Fitting an antibody to a mixed polar and hydrophobic protein surface

A site built from strands and loops, with charged groups set among methionines and leucines, poses a chemical problem. A binder must cover the greasy patches while giving the polar groups it buries something in return for the water they lose. Here the site belongs to a DUF4340 domain-containing protein, and the binder is an antibody Fv. All structures and binding outcomes below are computed, and none is measured.

Target sequence: MGQLLRLNFENVDNTFKLLSALPNDRRVDELELLVNGEMKVLQRDGEKWKFKDNENFDSNRLADAIGKAITLRFRII

Starting antibody: VH: QVQLVQSGAEVKKPGASVKVSCKAFGYIFTGANIHWVRQAPGQGLEWVGWISAQNGNTRYAQKFQGRVTMTRDTSISTAYMELSRLRSDDTAVYYCARQDLDYLPPLDSWGQGTMVTVSS VL: DIQMTQSPSSVSASVGDRVTIACQASQYVKSYLNWYQQRPGKAPQLLIYAASSLQSGVPSRFSGSGSGTDFTLTINSLQPEDFATYYCQQTYSSPWTFGGGTKLEIK

In silico complex, binder last:
Amino acid sequence: MGQLLRLNFENVDNTFKLLSALPNDRRVDELELLVNGEMKVLQRDGEKWKFKDNENFDSNRLADAIGKAITLRFRII
Amino acid sequence: QVQLVQSGAEVKKPGASVKVSCKAFGYIFTGANIHWVRQAPGQGLEWVGWISAQNGNTRYAQKFQGRVTMTRDTSISTAYMELSRLRSDDTAVYYCARQDLDYLPPLDSWGQGTMVTVSS
Amino acid sequence: DIQMTQSPSSVSASVGDRVTIACQASQYVKSYLNWYQQRPGKAPQLLIYAASSLQSGVPSRFSGSGSGTDFTLTINSLQPEDFATYYCQQTYSSPWTFGGGTKLEIK
């Protein structure tokens, strides 16, 4: 259970928290998150990230921003 | 000590609107979401939706989409739920409840409830 | 939407008894399952979160178990204050649905 983190995205404050344990090799294709108080699963989509089972373009832009923030903070491969 | 204090009982006619308030004490208001849950007489609990006290974002149960509006005023630590085009089957006690954004989130503090009666 | 089915809808028991209440989700909810107690005329109160974690201040005679779709609330050695209605709730996906409730009555 990770620290609650913040991200301002397109002038909206968001919170997220990593719920899944990270493997030692940092190779991850799915992450469980608490995003603005709701459980979401974040998946790789090529070089981007998306929310699992989600085709909404606008929410997937938020998913990508969160995924990139997590990649940098936790050194995800 | 977390406390949620709701506005008083309301009696409304069909077709009217009601706005219930929920004032928060004892925690940082913008650090949590506020949920609304209703309970018709003799019935179970029904989730209506939530609002982020931080940014005002909302999520509503589909049943209420188009009739419910949730707002908040961070300057007075208060959340609101307005339900429009009331019907008799909207008669219920309406609760607000706090979701702390840390950990998967139980509704850990509840208001006392607001009875809304819709009768002709 | 994920439907939550509680059973039984009511149960009669005596002080000192052990009672088990079941909750079944229509879809997988992992362990994102909470239990609430509601005494007559009062707001619900949180008992258990994350399927099995006991909320602060809740007596140890309450316990929760399960994952996936099948969950259980157990009350050991019932006390007079335990006669109430109990609700499960999933928080895996919106909308955050509740079970229909189980009323626990004194025999």

Antibody residues carry H: for the heavy chain or L: for the light chain, and target residues have no prefix. Numbering is sequential along each chain rather than following an antibody scheme.

In the starting model, CDR-H2 lies against V12, D13 and E38. H:N33 in CDR-H1 and H:Q99 in CDR-H3 hydrogen-bond to the backbone of N36 and G37, respectively. Other CDR-H3 residues cover M1, L4, L19 and L34, while the light chain meets E32 and M39. Each variant is made from the best design so far and compared with it, and its mutations carry forward only if it ranks higher.

The first variant combines H:R59Q and H:P105L. In CDR-H2, H:R59 forms a salt bridge with E38 while lying near the positive K40, and in CDR-H3, H:P105 rests on L34. For this pair, the predicted binding verdict is unfavorable, so the starting design stays. The model finds no reliable pose, leaving the new contacts unknown. Losing either the charge pair or proline's restraint on the loop could be responsible.

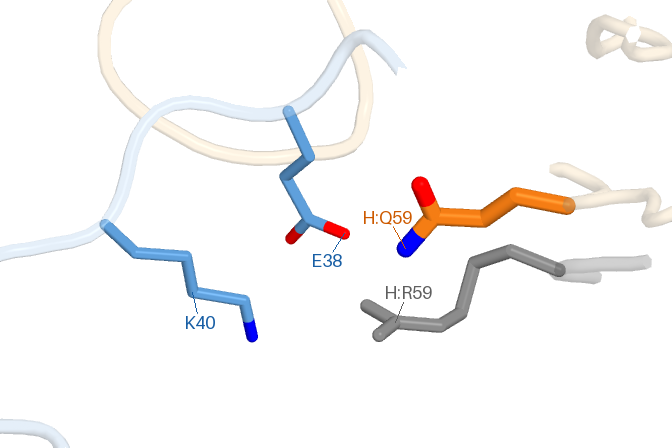
H:R59Q is shown near E38 and K40, with the old side chain gray, the new one orange and the target residues blue. Throughout, dashed lines are the polar contacts of just the one model drawn; only those that persist from model to model count as bonds in the text.

H:Q54L changes a CDR-H2 glutamine that lies against D13. Introducing it greatly raises predicted affinity, and this becomes the best design so far. Leucine keeps the contact with D13 and also reaches R6. Although both target residues are charged, their side chains have carbon stretches that a leucine can cover, probably at a lower cost in shed water than glutamine's amide pays.

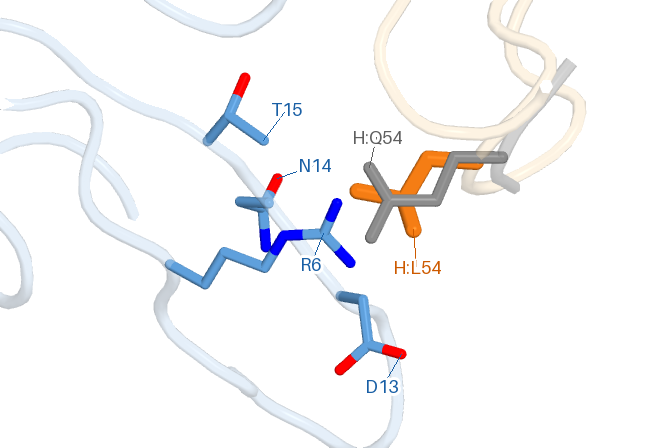
H:Q54L is shown with target residues R6, D13, N14 and T15.

L:S94D replaces a CDR-L3 serine that only grazes E38. In predicted binding, the variant is strongly impaired, and it is dropped. The aspartate puts a negative charge beside that of E38, so repulsion is the likely cause. Even a position with little contact can be sensitive to charge.

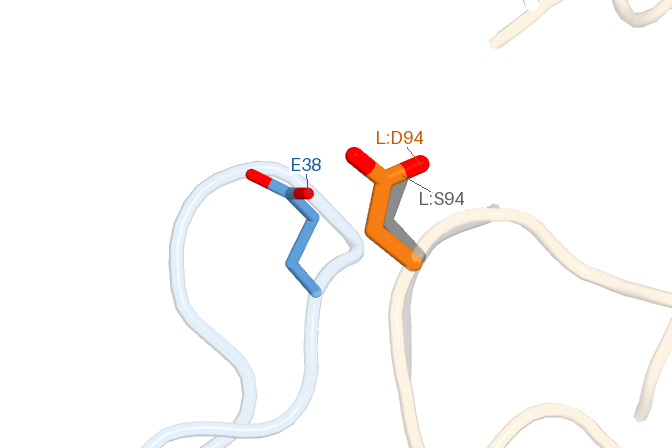
L:S94D is shown beside target residue E38.

H:L54W and H:Q99Y come together, replacing the leucine on R6 and D13 and the glutamine bonded to the G37 backbone. The computed verdict is strongly unfavorable, and neither is kept. No dependable pose emerges. Either large ring might crowd the interface, and tyrosine may be unable to reproduce the backbone hydrogen bond.

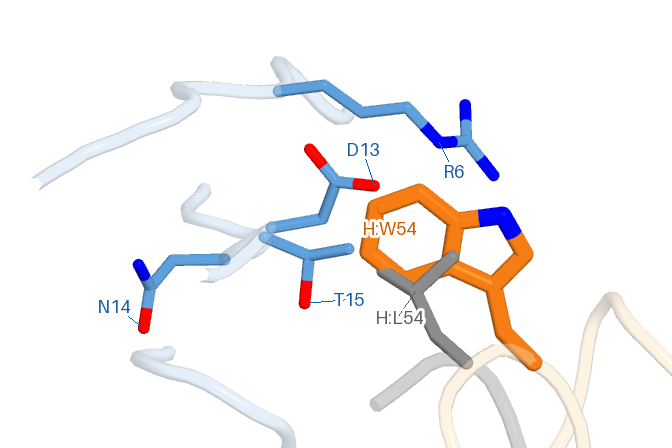
H:L54W is shown with target residues R6, D13, N14 and T15.

H:T30M, in CDR-H1, is paired with L:S94R. The old threonine just brushes R6, as the serine does E38. Introducing the pair leaves predicted affinity about the same, so it is not adopted. Methionine remains marginal to R6. The arginine forms a salt bridge with E38 but also approaches K40, while H:R59 is no longer close to that lysine. Attraction and repulsion may roughly cancel, which shows why a new salt bridge must be judged with its neighbors.

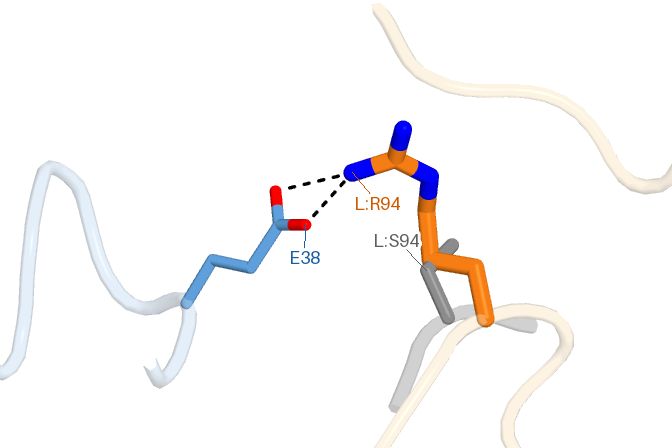
L:S94R is shown beside target residue E38.

H:L54S puts a small polar residue in place of the leucine covering R6 and D13. Modelled binding is greatly impaired, and leucine stays. Serine hardly reaches D13 and leaves R6 uncovered, and a salt bridge between H:D102 and K17 disappears elsewhere. The leucine's nonpolar bulk may therefore help seat more than its own loop.

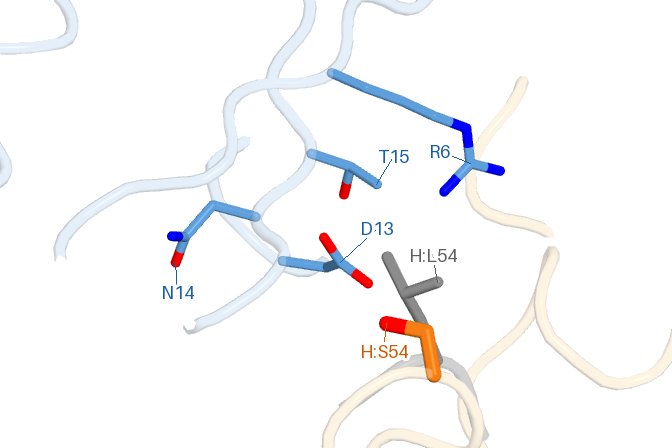
H:L54S is shown with target residues R6, D13, N14 and T15.

H:Y103W enlarges a CDR-H3 tyrosine that, in the best design so far, only skims K17 and L34. The predicted verdict is neutral, and the mutation is set aside. Tryptophan touches the same residues just as lightly, so its larger ring apparently finds no further surface to cover.

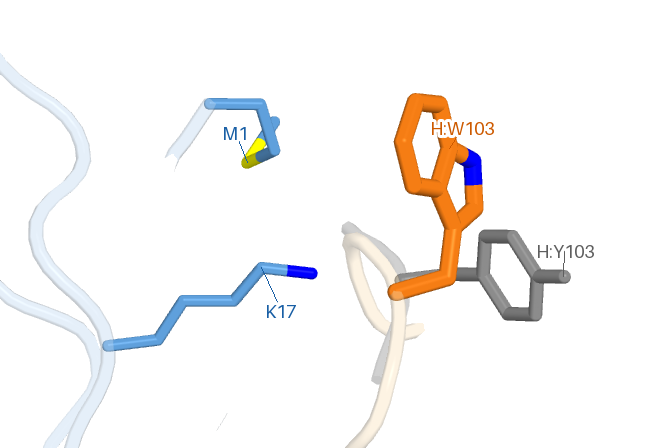
H:Y103W is shown with target residues M1 and K17.

Another variant joins H:N33H with H:D102W. The asparagine bonds to the N36 backbone. The CDR-H3 aspartate lies against L4 and holds K17 through a salt bridge and a backbone hydrogen bond. Introducing these mutations sharply lowers predicted affinity, and both are discarded. The model cannot place the antibody with confidence. Tryptophan cannot supply the charge that pairs with K17, and histidine changes the hydrogen-bonding geometry, but their effects cannot be separated.

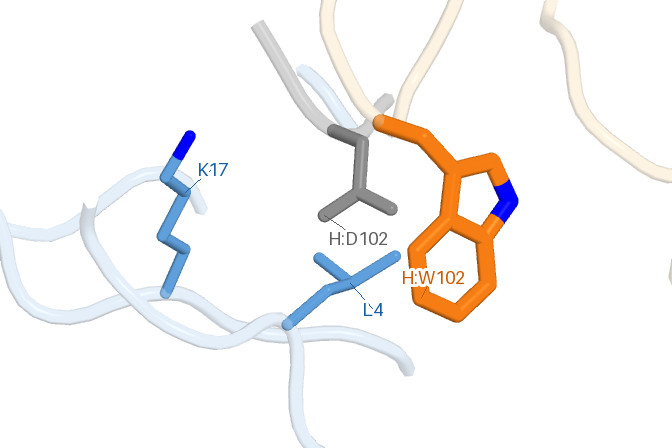
H:D102W is shown with target residues L4 and K17.

L:K30H alters a CDR-L1 lysine that runs alongside E32 and forms a salt bridge with it. Binding is predicted to be impaired, so lysine remains. Histidine makes only faint contact with E32, and the hydrogen bond from L:Y32 to that glutamate also goes. Being shorter and mostly uncharged at neutral pH, histidine is probably a poor partner for the carboxylate.

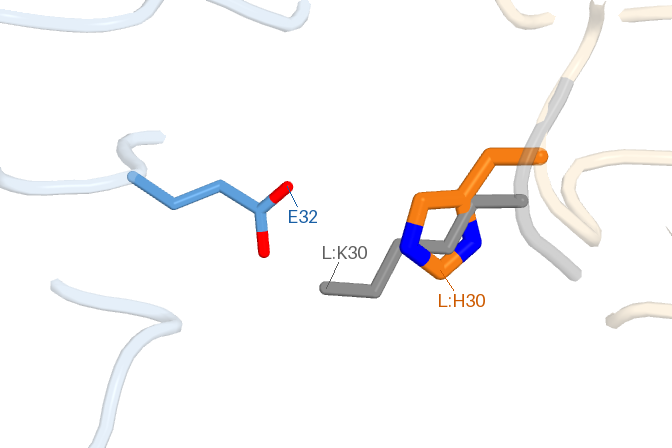
L:K30H is shown beside target residue E32.

H:T30I and H:L101F replace the threonine at the fringe of R6 and a CDR-H3 leucine resting on target L4. The computed verdict is strongly unfavorable, and the pair is dropped. There is no trustworthy pose to inspect. Phenylalanine may be too large for the space beside L4, although a contribution from the isoleucine cannot be excluded.

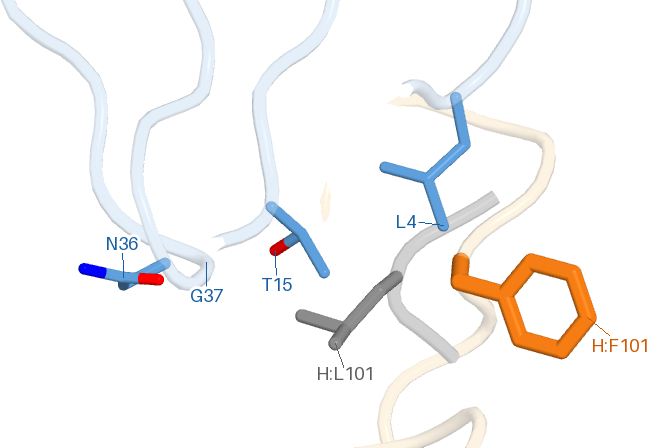
H:L101F is shown with target residues L4, T15, N36 and G37.

H:N55D is combined with L:T91S. The CDR-H2 asparagine contacts V12 and bonds to the D13 backbone, while the CDR-L3 threonine scarcely meets M39. Introducing both greatly lowers expected affinity, and neither carries forward. The pose is too uncertain to give contacts. Aspartate has nearly the shape of asparagine, but its side chain cannot donate a hydrogen bond and would bring negative charge near D13. That is a plausible cause, though the serine is not tested alone.

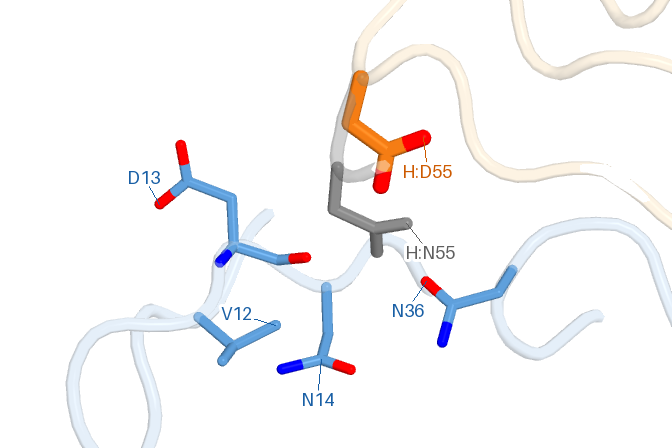
H:N55D is shown with target residues V12, D13, N14 and N36.

H:N57L changes a CDR-H2 asparagine with no consistent target contact. Predicted binding is improved, and H:L57 joins H:L54 in the best design so far. The new leucine settles against N36, and nearby H:N55 gains a hydrogen bond to the same residue. The benefit probably comes from covering more surface and positioning that neighbor better.

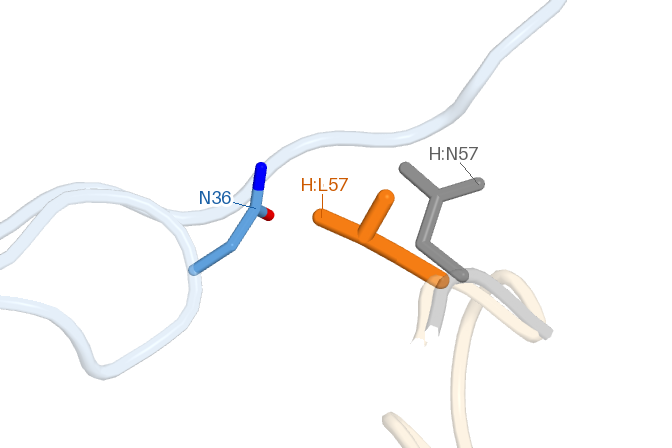
H:N57L is shown beside target residue N36.

H:N55R replaces the asparagine that now touches V12 and bonds to N36 as well as the D13 backbone. The predicted verdict is strongly unfavorable, so asparagine stays. Arginine lies across V12 and D13 and bonds to N14, but the original hydrogen bonds are gone. A short neutral amide seems to fit here in a way the new contacts cannot replace, which is also consistent with the aspartate variant.

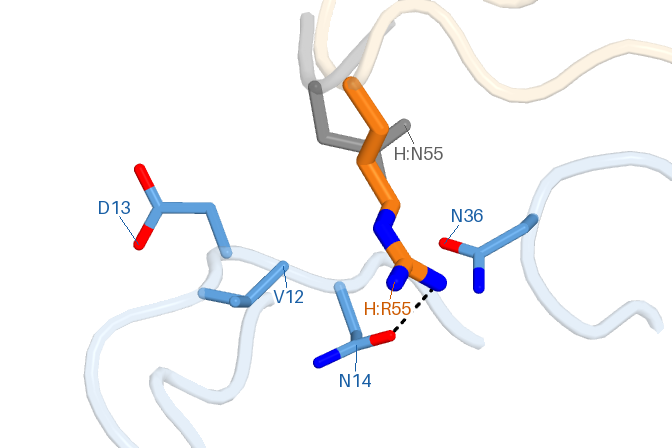
H:N55R is shown with target residues V12, D13, N14 and N36.

H:W50N comes with the reversal H:L57N. The CDR-H2 tryptophan covers N36 and E38, and the leucine also lies on N36. Introducing the pair lowers modelled affinity, and it is rejected. H:N50 makes no lasting contact, and H:N57 merely brushes V12. Elsewhere, H:L54 loses R6, H:N55 loses its bond to N36, and H:L104 loses L19. The interface appears to loosen, but undoing the favorable leucine could itself explain the decline, so the tryptophan's share is unclear.

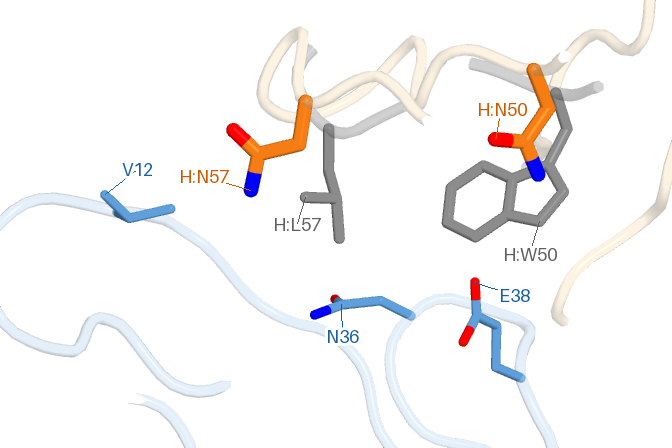
H:W50N and H:L57N are shown with target residues V12, N36 and E38.

L:Y92I exchanges a CDR-L3 tyrosine lying on M39 for a branched aliphatic residue. Computed binding is essentially unchanged, and tyrosine is retained. Isoleucine only grazes M39, and H:L104 loses its contact with L19. The thinner contacts do not explain the level outcome, unless they contribute little to begin with.

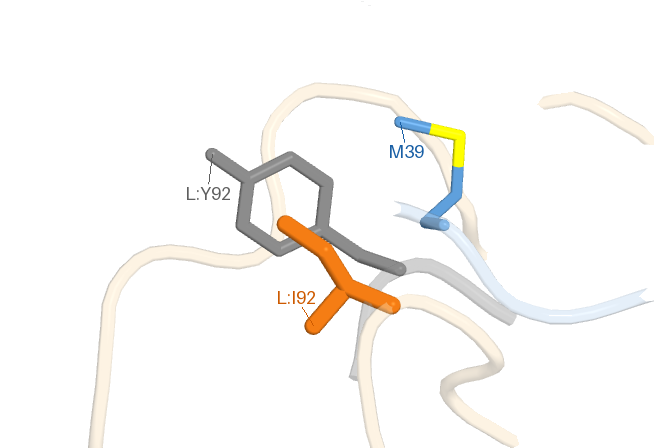
L:Y92I is shown beside target residue M39.

H:Y103R is paired with L:Y32F. The heavy-chain tyrosine now just brushes K17, while the CDR-L1 tyrosine contacts L19 and M39 and hydrogen-bonds to E32. The predicted verdict is favorable, and both mutations enter the best design so far. Arginine lightly touches M1 and L34. Phenylalanine gives up the bond to E32 and sits on L34 and M39, and H:D102 loses its backbone hydrogen bond to K17. A fully nonpolar ring may suit this greasy patch, or arginine may suit a position at the interface edge, but neither mutation can be credited alone.

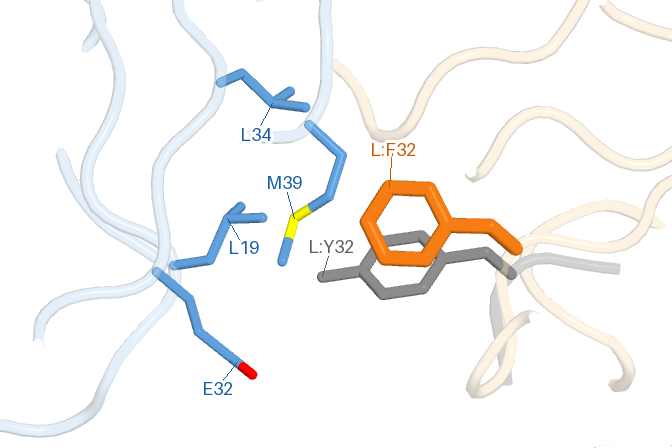
L:Y32F is shown with target residues L19, E32, L34 and M39.

H:L104Y replaces a CDR-H3 leucine that spans M1 and L19. Introducing it keeps predicted affinity about level, so leucine stays. Tyrosine holds M1 but not L19. As with L:Y92I, losing this contact with L19 appears to cost little.

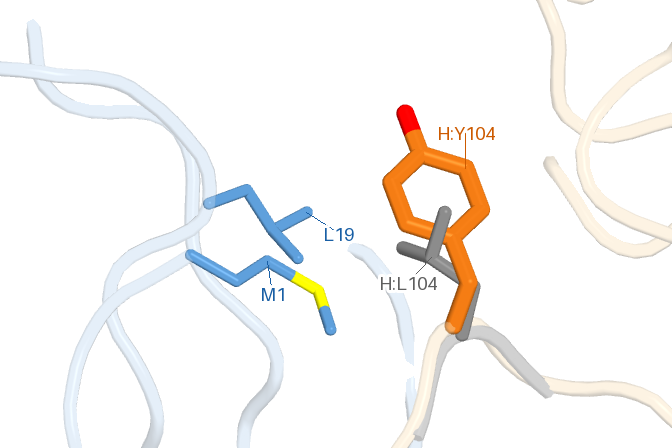
H:L104Y is shown with target residues M1 and L19.

The best design overall carries H:Q54L, H:N57L, H:Y103R and L:Y32F. It is predicted to bind far better than the start, and its interface is modelled with confidence.

Final antibody: VH: QVQLVQSGAEVKKPGASVKVSCKAFGYIFTGANIHWVRQAPGQGLEWVGWISALNGLTRYAQKFQGRVTMTRDTSISTAYMELSRLRSDDTAVYYCARQDLDRLPPLDSWGQGTMVTVSS VL: DIQMTQSPSSVSASVGDRVTIACQASQYVKSFLNWYQQRPGKAPQLLIYAASSLQSGVPSRFSGSGSGTDFTLTINSLQPEDFATYYCQQTYSSPWTFGGGTKLEIK

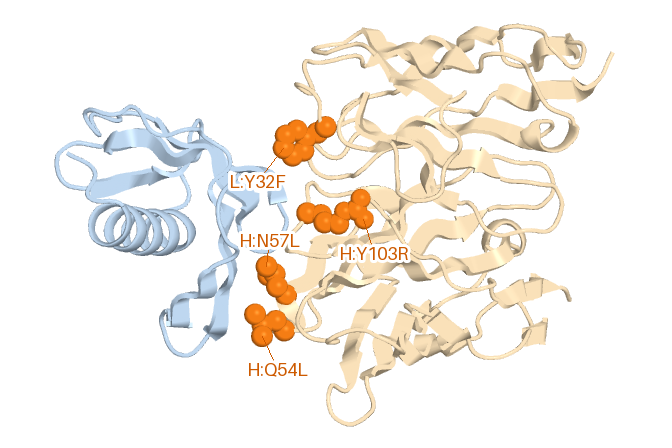
The whole final complex is shown with the target pale blue, the binder pale orange and the side chains that differ from the start as orange spheres.

For this target, the predictions favor moderate hydrophobic side chains around well-placed polar ones. The clearest evidence is in CDR-H2: leucine at H:54 over R6 and D13, leucine at H:57 against N36, and asparagine at H:55 bonding to N36 and the D13 backbone. They also favor a positive lysine at L:30 opposite E32.

Evidence from paired mutations is less direct. It supports keeping the amides H:N33 and H:Q99 on the backbone of N36 and G37, along with the salt bridges from H:D102 to K17 and from H:R59 to E38. It likewise supports H:W50 over E38, H:L101 on L4, proline at H:105, and L:F32 on L34 and M39 in company with H:R103. Positions H:103, H:104 and L:92 each tolerate some change.

The predictions argue against negative charge at L:94 beside E38, a small polar residue at H:54, and replacing the amide at H:55. Large aromatic rings at H:54, H:99, H:101 and H:102 also call for caution, since every paired variant that introduces one is predicted to bind far worse.